# Nanobody variants against a transposase zinc-ribbon protein

Target sequence: MSHEPYYAQPAYSARQDGASSKASGRSPSVGEMLESEEFCRGLLESARWPDGPVCMRCNAKGAASRLTTRPGLWTCKACRRCQYSVTSGTQLHRSRLPVSAWVKLFYATQIRNQNLTASQVSRRFSVAYLTAKSMLRRIDALKREMPEMADRLERSLRDLAASNARN

Starting nanobody (VHH): EVQLVESGGGLVQPGRSLTLSCAASGNTFGIPLMGWYRQAPGKQRELVAAILGIFLRYADSVKGRFTISRDNAKNSIYLQMNSLRPEDTALYYCAYSLLATGKAYWGQGTQVTVSS

This is the structural model for those sequences.
């Protein structure tokens, strides 16, 4: 018997990352879900590495370990010197912004089709104007230079939005 | 590759409780969708409950009686089944899928029988 994944079916309820909390009977919006840094990092990791982390230095597959002391960091067991995150070696590298900021901007511009100006990004994300211009350029560069990663992130976010809208 | 180990099924009287467990092992990076499906004799397999990160989903027939939970450290999910009824009798399967790829993995199932 063929069985469809969760995202082929309507969602009936959801909790934010504080699902261990006892409070909410209301499903969070996609925007509220994207406030979770861990959730956004997971979305981006799945988009970049559909078959598991790949070392940016030696390209080893299946040799990654999570650092227990640093969320979002991986070590490569093959070359033993490389520590990397999901943004390492991408156009998002060396940003002080959280991964959730990048995923939220990607969602707003690519899924919701909001034509945000740098001024609007600056206000929404509480960043300097030049930082907002850079953010928009880096999203465009990510799509251009890593199209498979961007396509999978887009697909994940569209599936998430479609499931949430049918509530 | 992901492997799933289910446990916790059994025979219980109506109104009693059971807890099912499912542990995932293997390459479990990213945000998995995990959940429970059930199949009663002569019926199609149906969703019981699922969890994706902070999202929970329940079949209408189990809302208020069943609770799904996740322990990220153990890469495990649990199904607390309270106020069990004879119509909850089924083979319960754990499912694991990865959001971006749609790859799905299934356990072999654990039997739950609710009978006087």
């Amino acid at each position: 018997m063929s069985h469809e994944p969760y995202y082929a079916q309507p969602a009936y309820s959801a909790r934010q990352d504080g699902a261990s909390s006892k409070a909410s009977g209301r499903s969070p919006s996609v925007g509220e879900m994207l406030e979770s840094e861990e959730f956004c990092r997971g979305l981006l990791e799945s988009a970049r590495w559909p078959d598991g982390p790949v070392c940016m230095r030696c390209n080893a597959k299946g040799a990654a370990s999570r650092l227990t002391t640093r969320p979002g960091l991986w070590t490569c067991k093959a070359c033993r010197r490389c520590q990397y995150s999901v943004t390492s070696g991408t156009q998002l590298h060396r940003s002080r912004l959280p991964v959730s900021a990048w995923v939220k901007l990607f969602y707003a511009t690519q899924i919701r089709n909001q034509n945000l100006t740098a001024s609007q990004v600056s206000r929404r994300f509480s960043v300097a104007y030049l930082t907002a211009k850079s953010m928009l350029r880096r999203i465009d560069a990510l799509k251009r230079e890593m199209p498979e990663m961007a396509d999978r992130l887009e697909r994940s976010l569209r599936d998430l939005a479609a499931s949430n809208a049918r509530n | 590759e992901v492997q799933l180990v289910e446990s916790g099924g059994g025979l219980v009287q109506p109104g009693r409780s059971l807890t099912l467990s499912c542990a995932a092992s293997g390459n479990t990076f990213g945000i998995p969708l995990m959940g429970w499906y059930r199949q009663a004799p002569g019926k199609q397999r149906e969703l019981v409950a699922a969890i994706l990160g902070i999202f929970l989903r329940y079949a209408d027939s189990v809302k208020g009686r069943f609770t799904i939970s996740r322990d990220n450290a153990k890469n495990s999910i649990y199904l607390q089944m309270n106020s069990l009824r004879p119509e909850d009798t089924a083979l319960y399967y754990c499912a694991y899928s990865l959001l971006a790829t749609g790859k799905a993995y299934w356990g072999q199932g654990t039997q739950v029988t609710v009978s006087s």

The target is a transposase zinc-ribbon domain-containing protein from Alphaproteobacteria. Residues are numbered sequentially along each chain, without an antibody numbering scheme. Every complex here is a predicted structure, and effects on binding are judged from those models, not measured.

At the start, the binder's CDR1 sets F29 against the target's W49–P53 loop and W74, and I31 against target F39 and G42. CDR2 reaches target P28, M33 and F39 and runs along the target's N-terminal stretch. CDR3 meets target S46, P50, D51 and S156. Each step applies its swaps to the baseline, the best design so far.

## CDR1 and CDR2 around target F39

Step 1 swaps G30S in CDR1, and predicted affinity falls. Binder G30 lies in light contact with target G42, E45, S46 and R66, while the serine variant cannot be placed reliably. Glycine may suit this spot because it needs little room against the helix and allows unusual backbone angles. The baseline keeps G30.

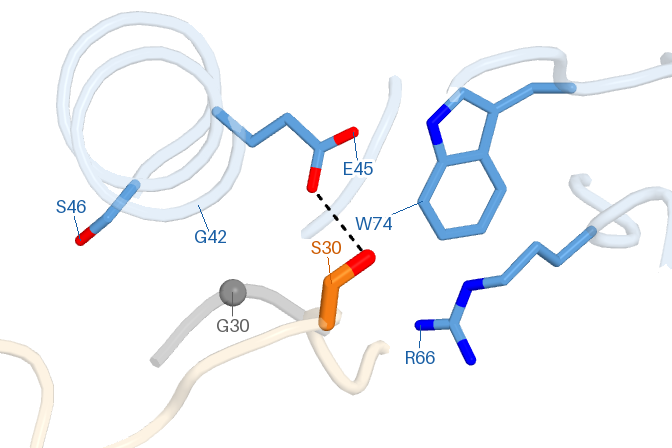
G30S is shown with the old residue in gray, the new one in orange, and target G42, E45, S46, R66 and W74 in blue. Each close-up shows one of several predicted models, with close polar atoms joined by dashes; the text goes by what most predictions agree on, which may be fewer bonds.

Step 2 combines G53W and I54P in CDR2 with A104S in CDR3, and is predicted to boost binding. Binder G53 only grazes target F39, and W53 extends that light contact to S13 and E38. Binder I54 rests on target Q16 and shares a backbone hydrogen bond with R15, whereas P54 gives up both and brushes F39. Neither residue at binder position 104 holds a steady contact.

The binder also moves, separating its L33 from target Y7 and its R57 from target P10. These contacts do not explain the gain. Proline may stiffen CDR2 usefully, but no single swap can be credited. All three enter the baseline.

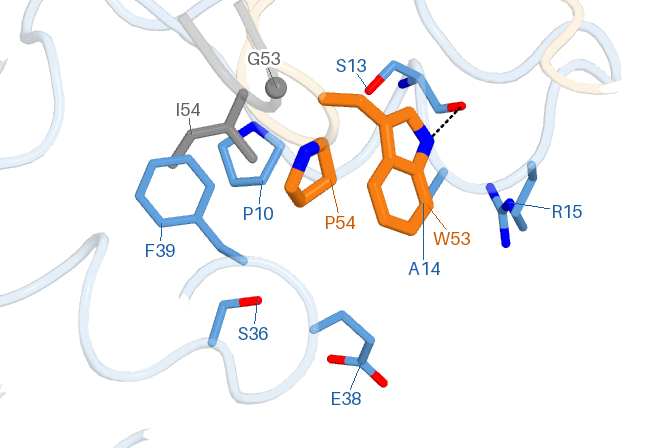
I54P and G53W are shown with target S13, R15, E38 and F39.

Step 3 makes L52I, F55L and L56T in CDR2, and predicted affinity falls sharply. In the baseline, binder L52 leans on target F39, binder F55 nestles against target P28, M33 and F39, and binder L56 skims target Y12 and S13. The variant has no dependable binding geometry and is dropped. Leucine may cover the hydrophobic patch less well than a phenyl ring, though the swaps are not separated here.

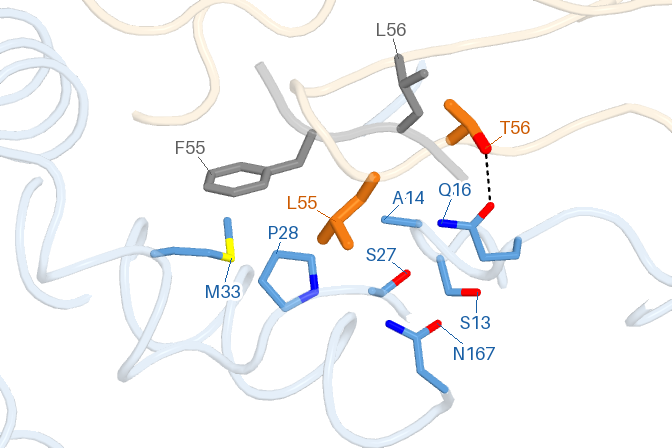
F55L and L56T appear with target S13, A14, P28 and M33.

## CDR3 beside target R152 and S156

Step 4, A100D in CDR3, leaves predicted affinity about level. Binder A100 fits against target S46 and R152, and its backbone hydrogen-bonds to S156. With D100 the binder shifts and makes a backbone hydrogen bond to target R155 instead. Nearby target arginines may make the negative charge tolerable, with one set of contacts offsetting the other. A100 stays.

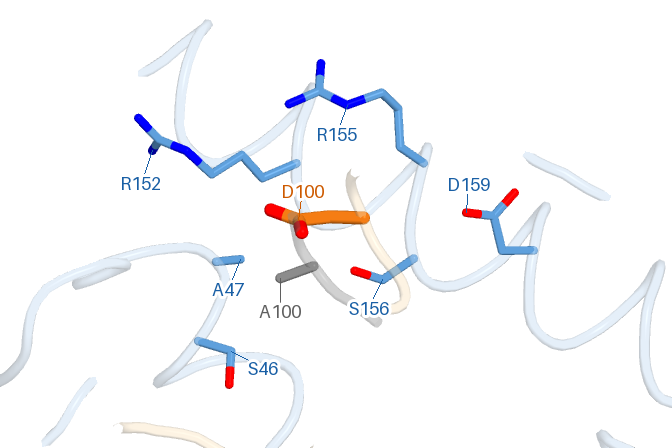
A100D is shown among target S46, R152, R155 and S156.

## The CDR2 face and neighboring loops

Step 5 brings L52D, P54W and F55D into CDR2, a set predicted to diminish binding greatly. All three original residues touch target F39, the proline only lightly, and binder F55 also covers target P28 and M33. No trustworthy complex emerges for the variant. Burying carboxylates against this nonpolar surface is a likely cost, and the bulky tryptophan may add to it. The baseline is unchanged.

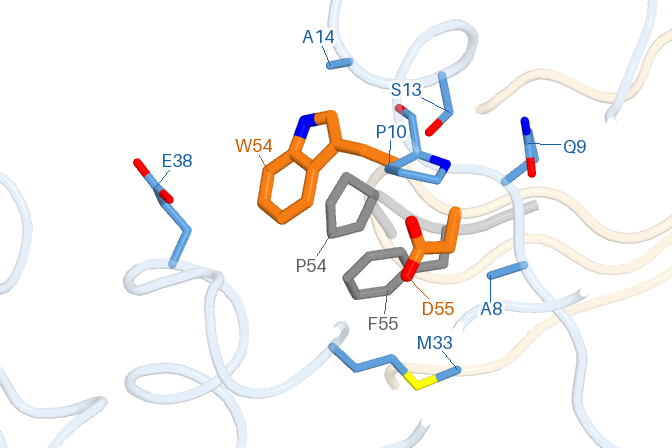
P54W and F55D are laid onto the earlier design's pose, beside target P10, S13, M33 and E38.

With I51R in CDR2, step 6 lowers predicted affinity. Neither side chain makes lasting contact with the target, yet the binder changes position. Isoleucine here commonly faces into a nanobody's core, so a long, charged arginine may disturb the support for CDR2. I51 is retained.

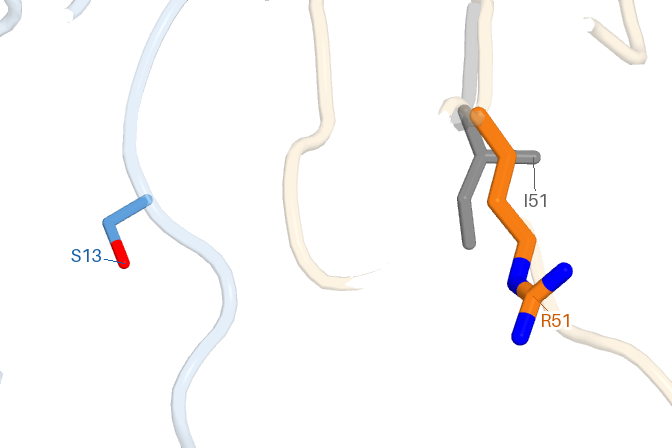
I51R is shown with target S13.

Step 7 joins I31Q in CDR1 to P54L and R57W in CDR2, and predicted affinity drops steeply. Beforehand, binder I31 lies against target F39 and G42, binder P54 grazes target F39, and binder R57 just reaches target S27 and N167. The variant's placement is too uncertain to read new contacts. Added polarity, a looser loop or a bulky indole could each contribute, and none of the swaps is kept.

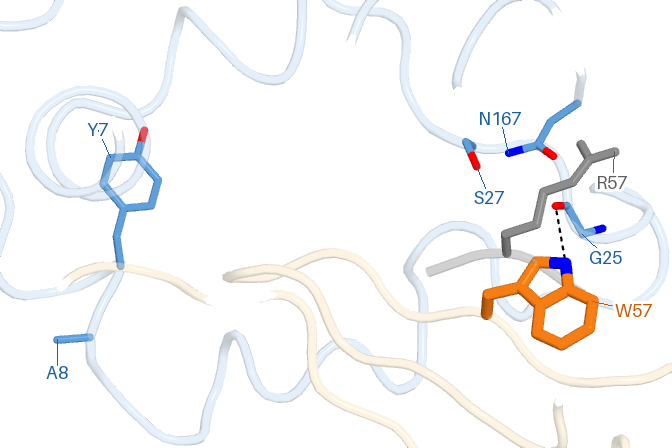
R57W appears with target Y7, A8, G25, S27 and N167.

Step 8 pairs Y58F in CDR2 with L99W in CDR3 and is predicted to diminish binding severely. Binder Y58 has no stable target contact, while binder L99 sits on S156 in a target helix. The variant does not settle into a credible complex. Tryptophan may be too large beside that helix, but the loss of the tyrosine hydroxyl could also matter. Both swaps are set aside.

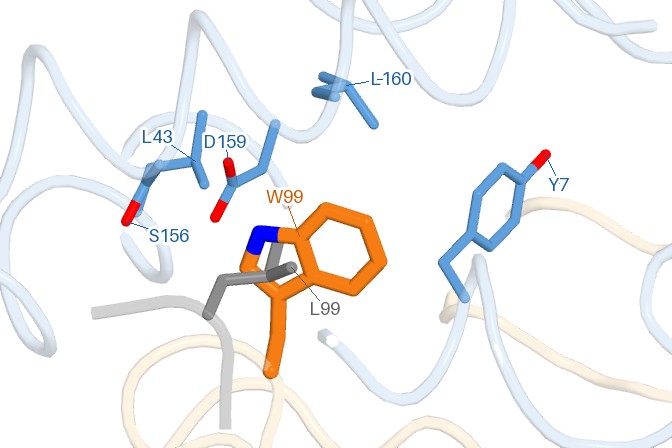
L99W is shown with target L43, S156, D159 and L160.

Step 9 makes R57Y alone in CDR2, and predicted affinity falls a long way. Binder R57 has only glancing contact with target S27 and N167, and the tyrosine variant cannot be positioned with confidence. Such light contacts do not account for so large a loss. Arginine's charge or flexibility may matter, which would also fit the result with tryptophan in step 7. R57 remains.

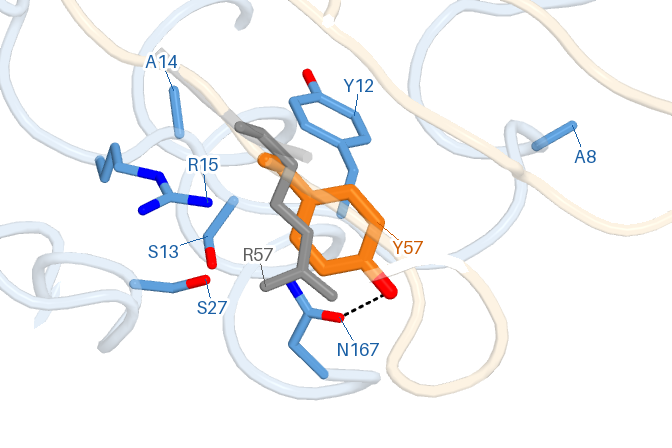
R57Y is shown with target Y12, R15, S27 and N167.

In step 10, L56T in CDR2 has little effect on predicted binding. Binder L56 skims target Y12 and S13, whereas T56, in a shifted complex, makes a backbone hydrogen bond to Y12. The position appears to accept a smaller, polar side chain. This suggests that the loss in step 3 owes more to L52I, F55L or the combination. The baseline keeps L56.

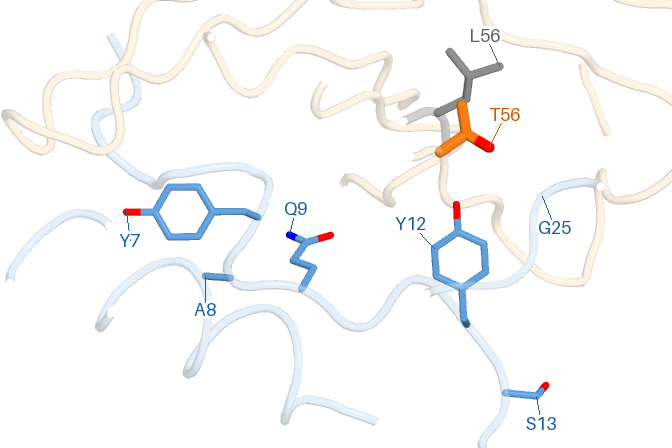
L56T appears with target Q9, Y12 and S13.

## CDR1 and CDR3 along the target helices

Step 11 swaps P32L in CDR1, and predicted affinity rises sharply. Binder P32 has no steady partner on the target, but L32 packs against F39, G42 and L43. Leucine suits this nonpolar helix face, where the absence of a side chain at target G42 probably leaves a hollow.

The loop's other contacts change as the binder resettles. Binder G30 gains a backbone hydrogen bond to target S46, and the hydrogen bond from binder N27 to target D51 moves to that residue's backbone. Binder I31 loses its packing on target F39 and G42, so L32 appears to take over the patch. P32L joins the baseline.

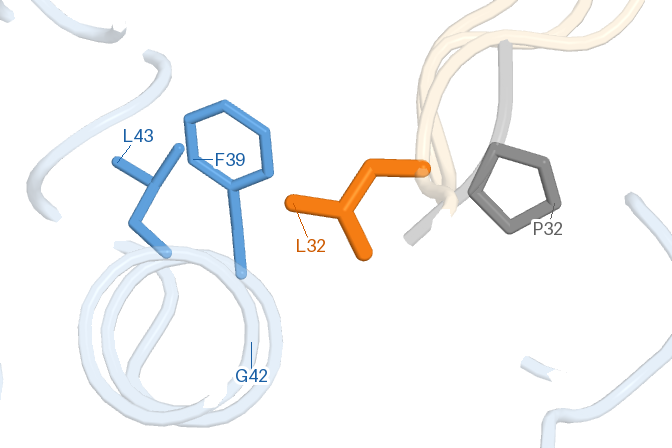
P32L is shown with target F39, G42 and L43.

Step 12, G26S in CDR1 with Y58L in CDR2, is predicted to diminish binding. Neither position engages the target steadily before or after. The binder shifts, however, and its N27 loses the hydrogen bond to the backbone of target D51. Replacing the adjacent glycine may reshape that part of CDR1, although Y58L could share the cost. Neither swap is carried forward.

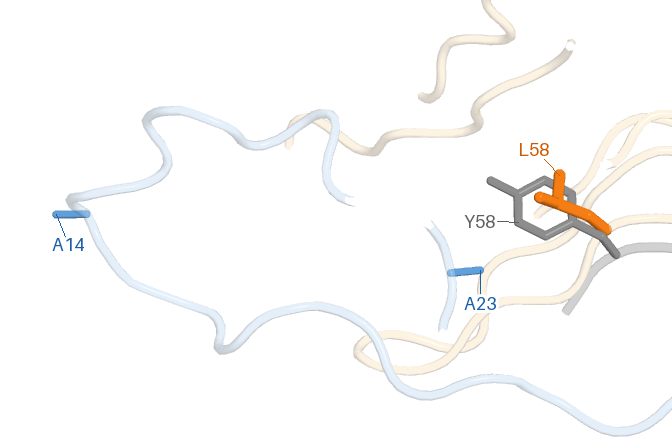
Y58L appears with target A14 and A23.

Step 13 makes L99F in CDR3, and predicted affinity falls. Binder L99 rests on target S156, and F99 reaches L160 as well. The complex rearranges, adding packing of binder F29 on target Y6 and binder N72 on target Q9, plus a hydrogen bond from binder K63 to the backbone of target G25. The added contacts leave the loss unexplained. The ring may push the binder into a less favorable fit, as tryptophan may in step 8. L99 stays.

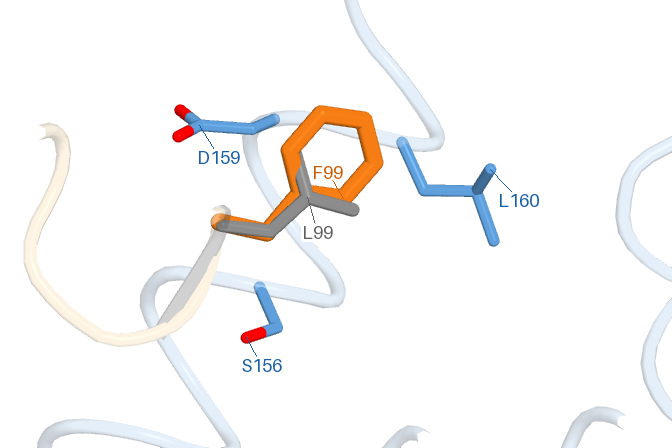
L99F is shown beside target S156, D159 and L160.

For G26A alone in CDR1, step 14 predicts weaker binding. Like glycine, alanine makes no persistent target contact here. As the binder moves, its F55 gains packing on target S36 and its L56 on target R15. Meanwhile binder A100 loses its packing on target S46, and binder N27 again loses its bond to the target D51 backbone. That bond disappears with both serine and alanine at position 26, suggesting that glycine permits the backbone shape that aims N27. The baseline holds.

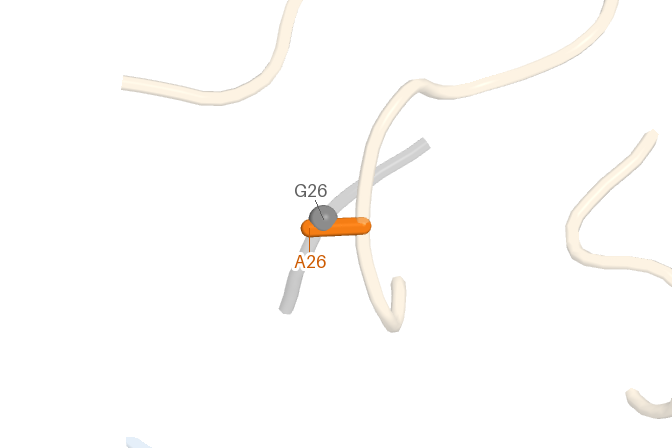
G26A is shown with no target residue close enough to be drawn.

## The rim of the site, including target P50 and D51

Step 15 spans the three CDRs with N27D, R57Y and L99Y, and predicted affinity falls heavily. In the baseline, binder N27 bonds to the backbone of target D51, binder R57 brushes target S27, S163 and N167, and binder L99 lies on target S156. The variant yields no reliable arrangement and is not kept. Aspartate may be repelled by target D51, while R57Y and a ring at binder position 99 each carry a predicted cost in earlier steps. Their shares here are unknown.

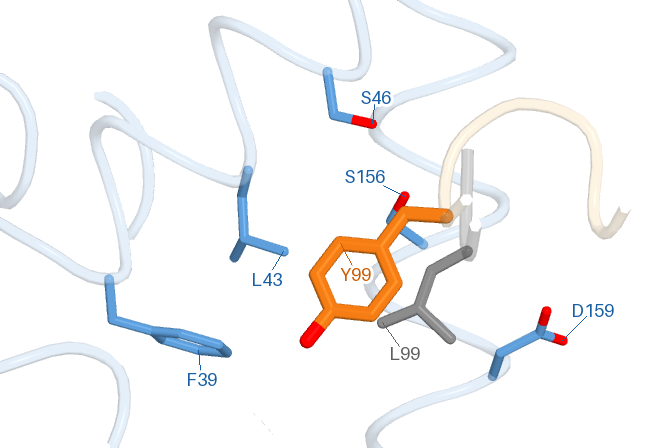
L99Y is laid onto the earlier design's pose, near target F39, L43, S46, S156 and D159.

Step 16 pairs W53G in CDR2 with L98Q in CDR3 and is predicted to boost binding. Binder W53 lies against target Y7, Q9 and E38 and hydrogen-bonds to E38, whereas G53 merely grazes F39. Binder L98 only skims target S46 and P50, but in the shifted complex Q98 hydrogen-bonds to the P50 backbone. Glutamine's amide is a suitable donor for that carbonyl, and removing the indole may let the binder sit better. The two effects cannot be separated, and both swaps enter the baseline.

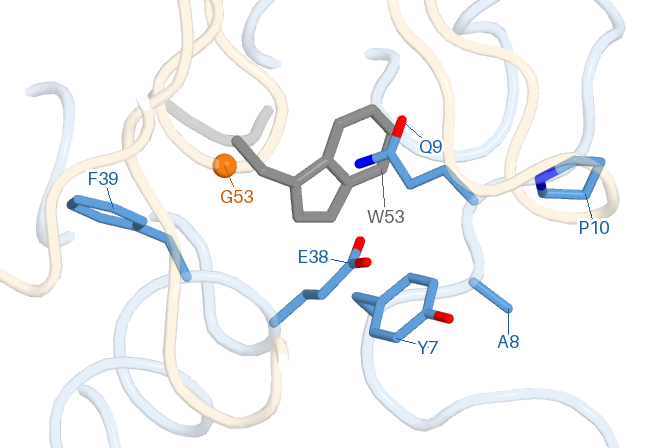
W53G is shown with target Y7, Q9, E38 and F39.

## The whole interface

The best design overall comes from step 16: EVQLVESGGGLVQPGRSLTLSCAASGNTFGILLMGWYRQAPGKQRELVAAILGPFLRYADSVKGRFTISRDNAKNSIYLQMNSLRPEDTALYYCAYSQLATGKSYWGQGTQVTVSS

It differs from the start by P32L, I54P, L98Q and A104S, with position 53 back at glycine. Its predicted affinity is far higher than the start's, and its interface is modelled with confidence.

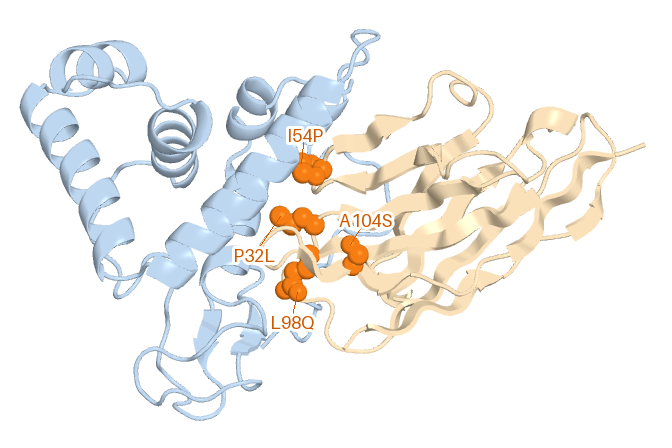
The final complex has the target in pale blue, the binder in pale orange, and side chains that differ from the start as orange spheres.

The predictions favor a binder that covers the nonpolar surface around target F39. Binder L32, against target G42 and L43, has the clearest support from a single swap. Binder L52 spans target F39 and L160, binder P54 rests on target F39, and the ring of binder F55 covers target P28, M33 and F39. Another aromatic, binder F29, lies against target E45, W49, G52, P53 and W74, though no step varies it. In CDR3, the models favor a moderate aliphatic side chain, L99, on target S156 and L160, with the small A100 against target S46 and R152.

Around this packing, the favored design makes hydrogen bonds. Binder N27 and Q98 reach the target backbone at D51 and P50, binder R57 bonds to target N167, and the backbones of binder G30 and A100 bond to target S46 and S156.

On the binder, T56 and D100 appear tolerated but bring no predicted gain. The predictions favor keeping glycine at 26 and 30 and isoleucine at 51, and avoiding aromatic rings at 57 and 99. On the less direct evidence of combined swaps, they also argue against acidic side chains at 27, 52 and 55.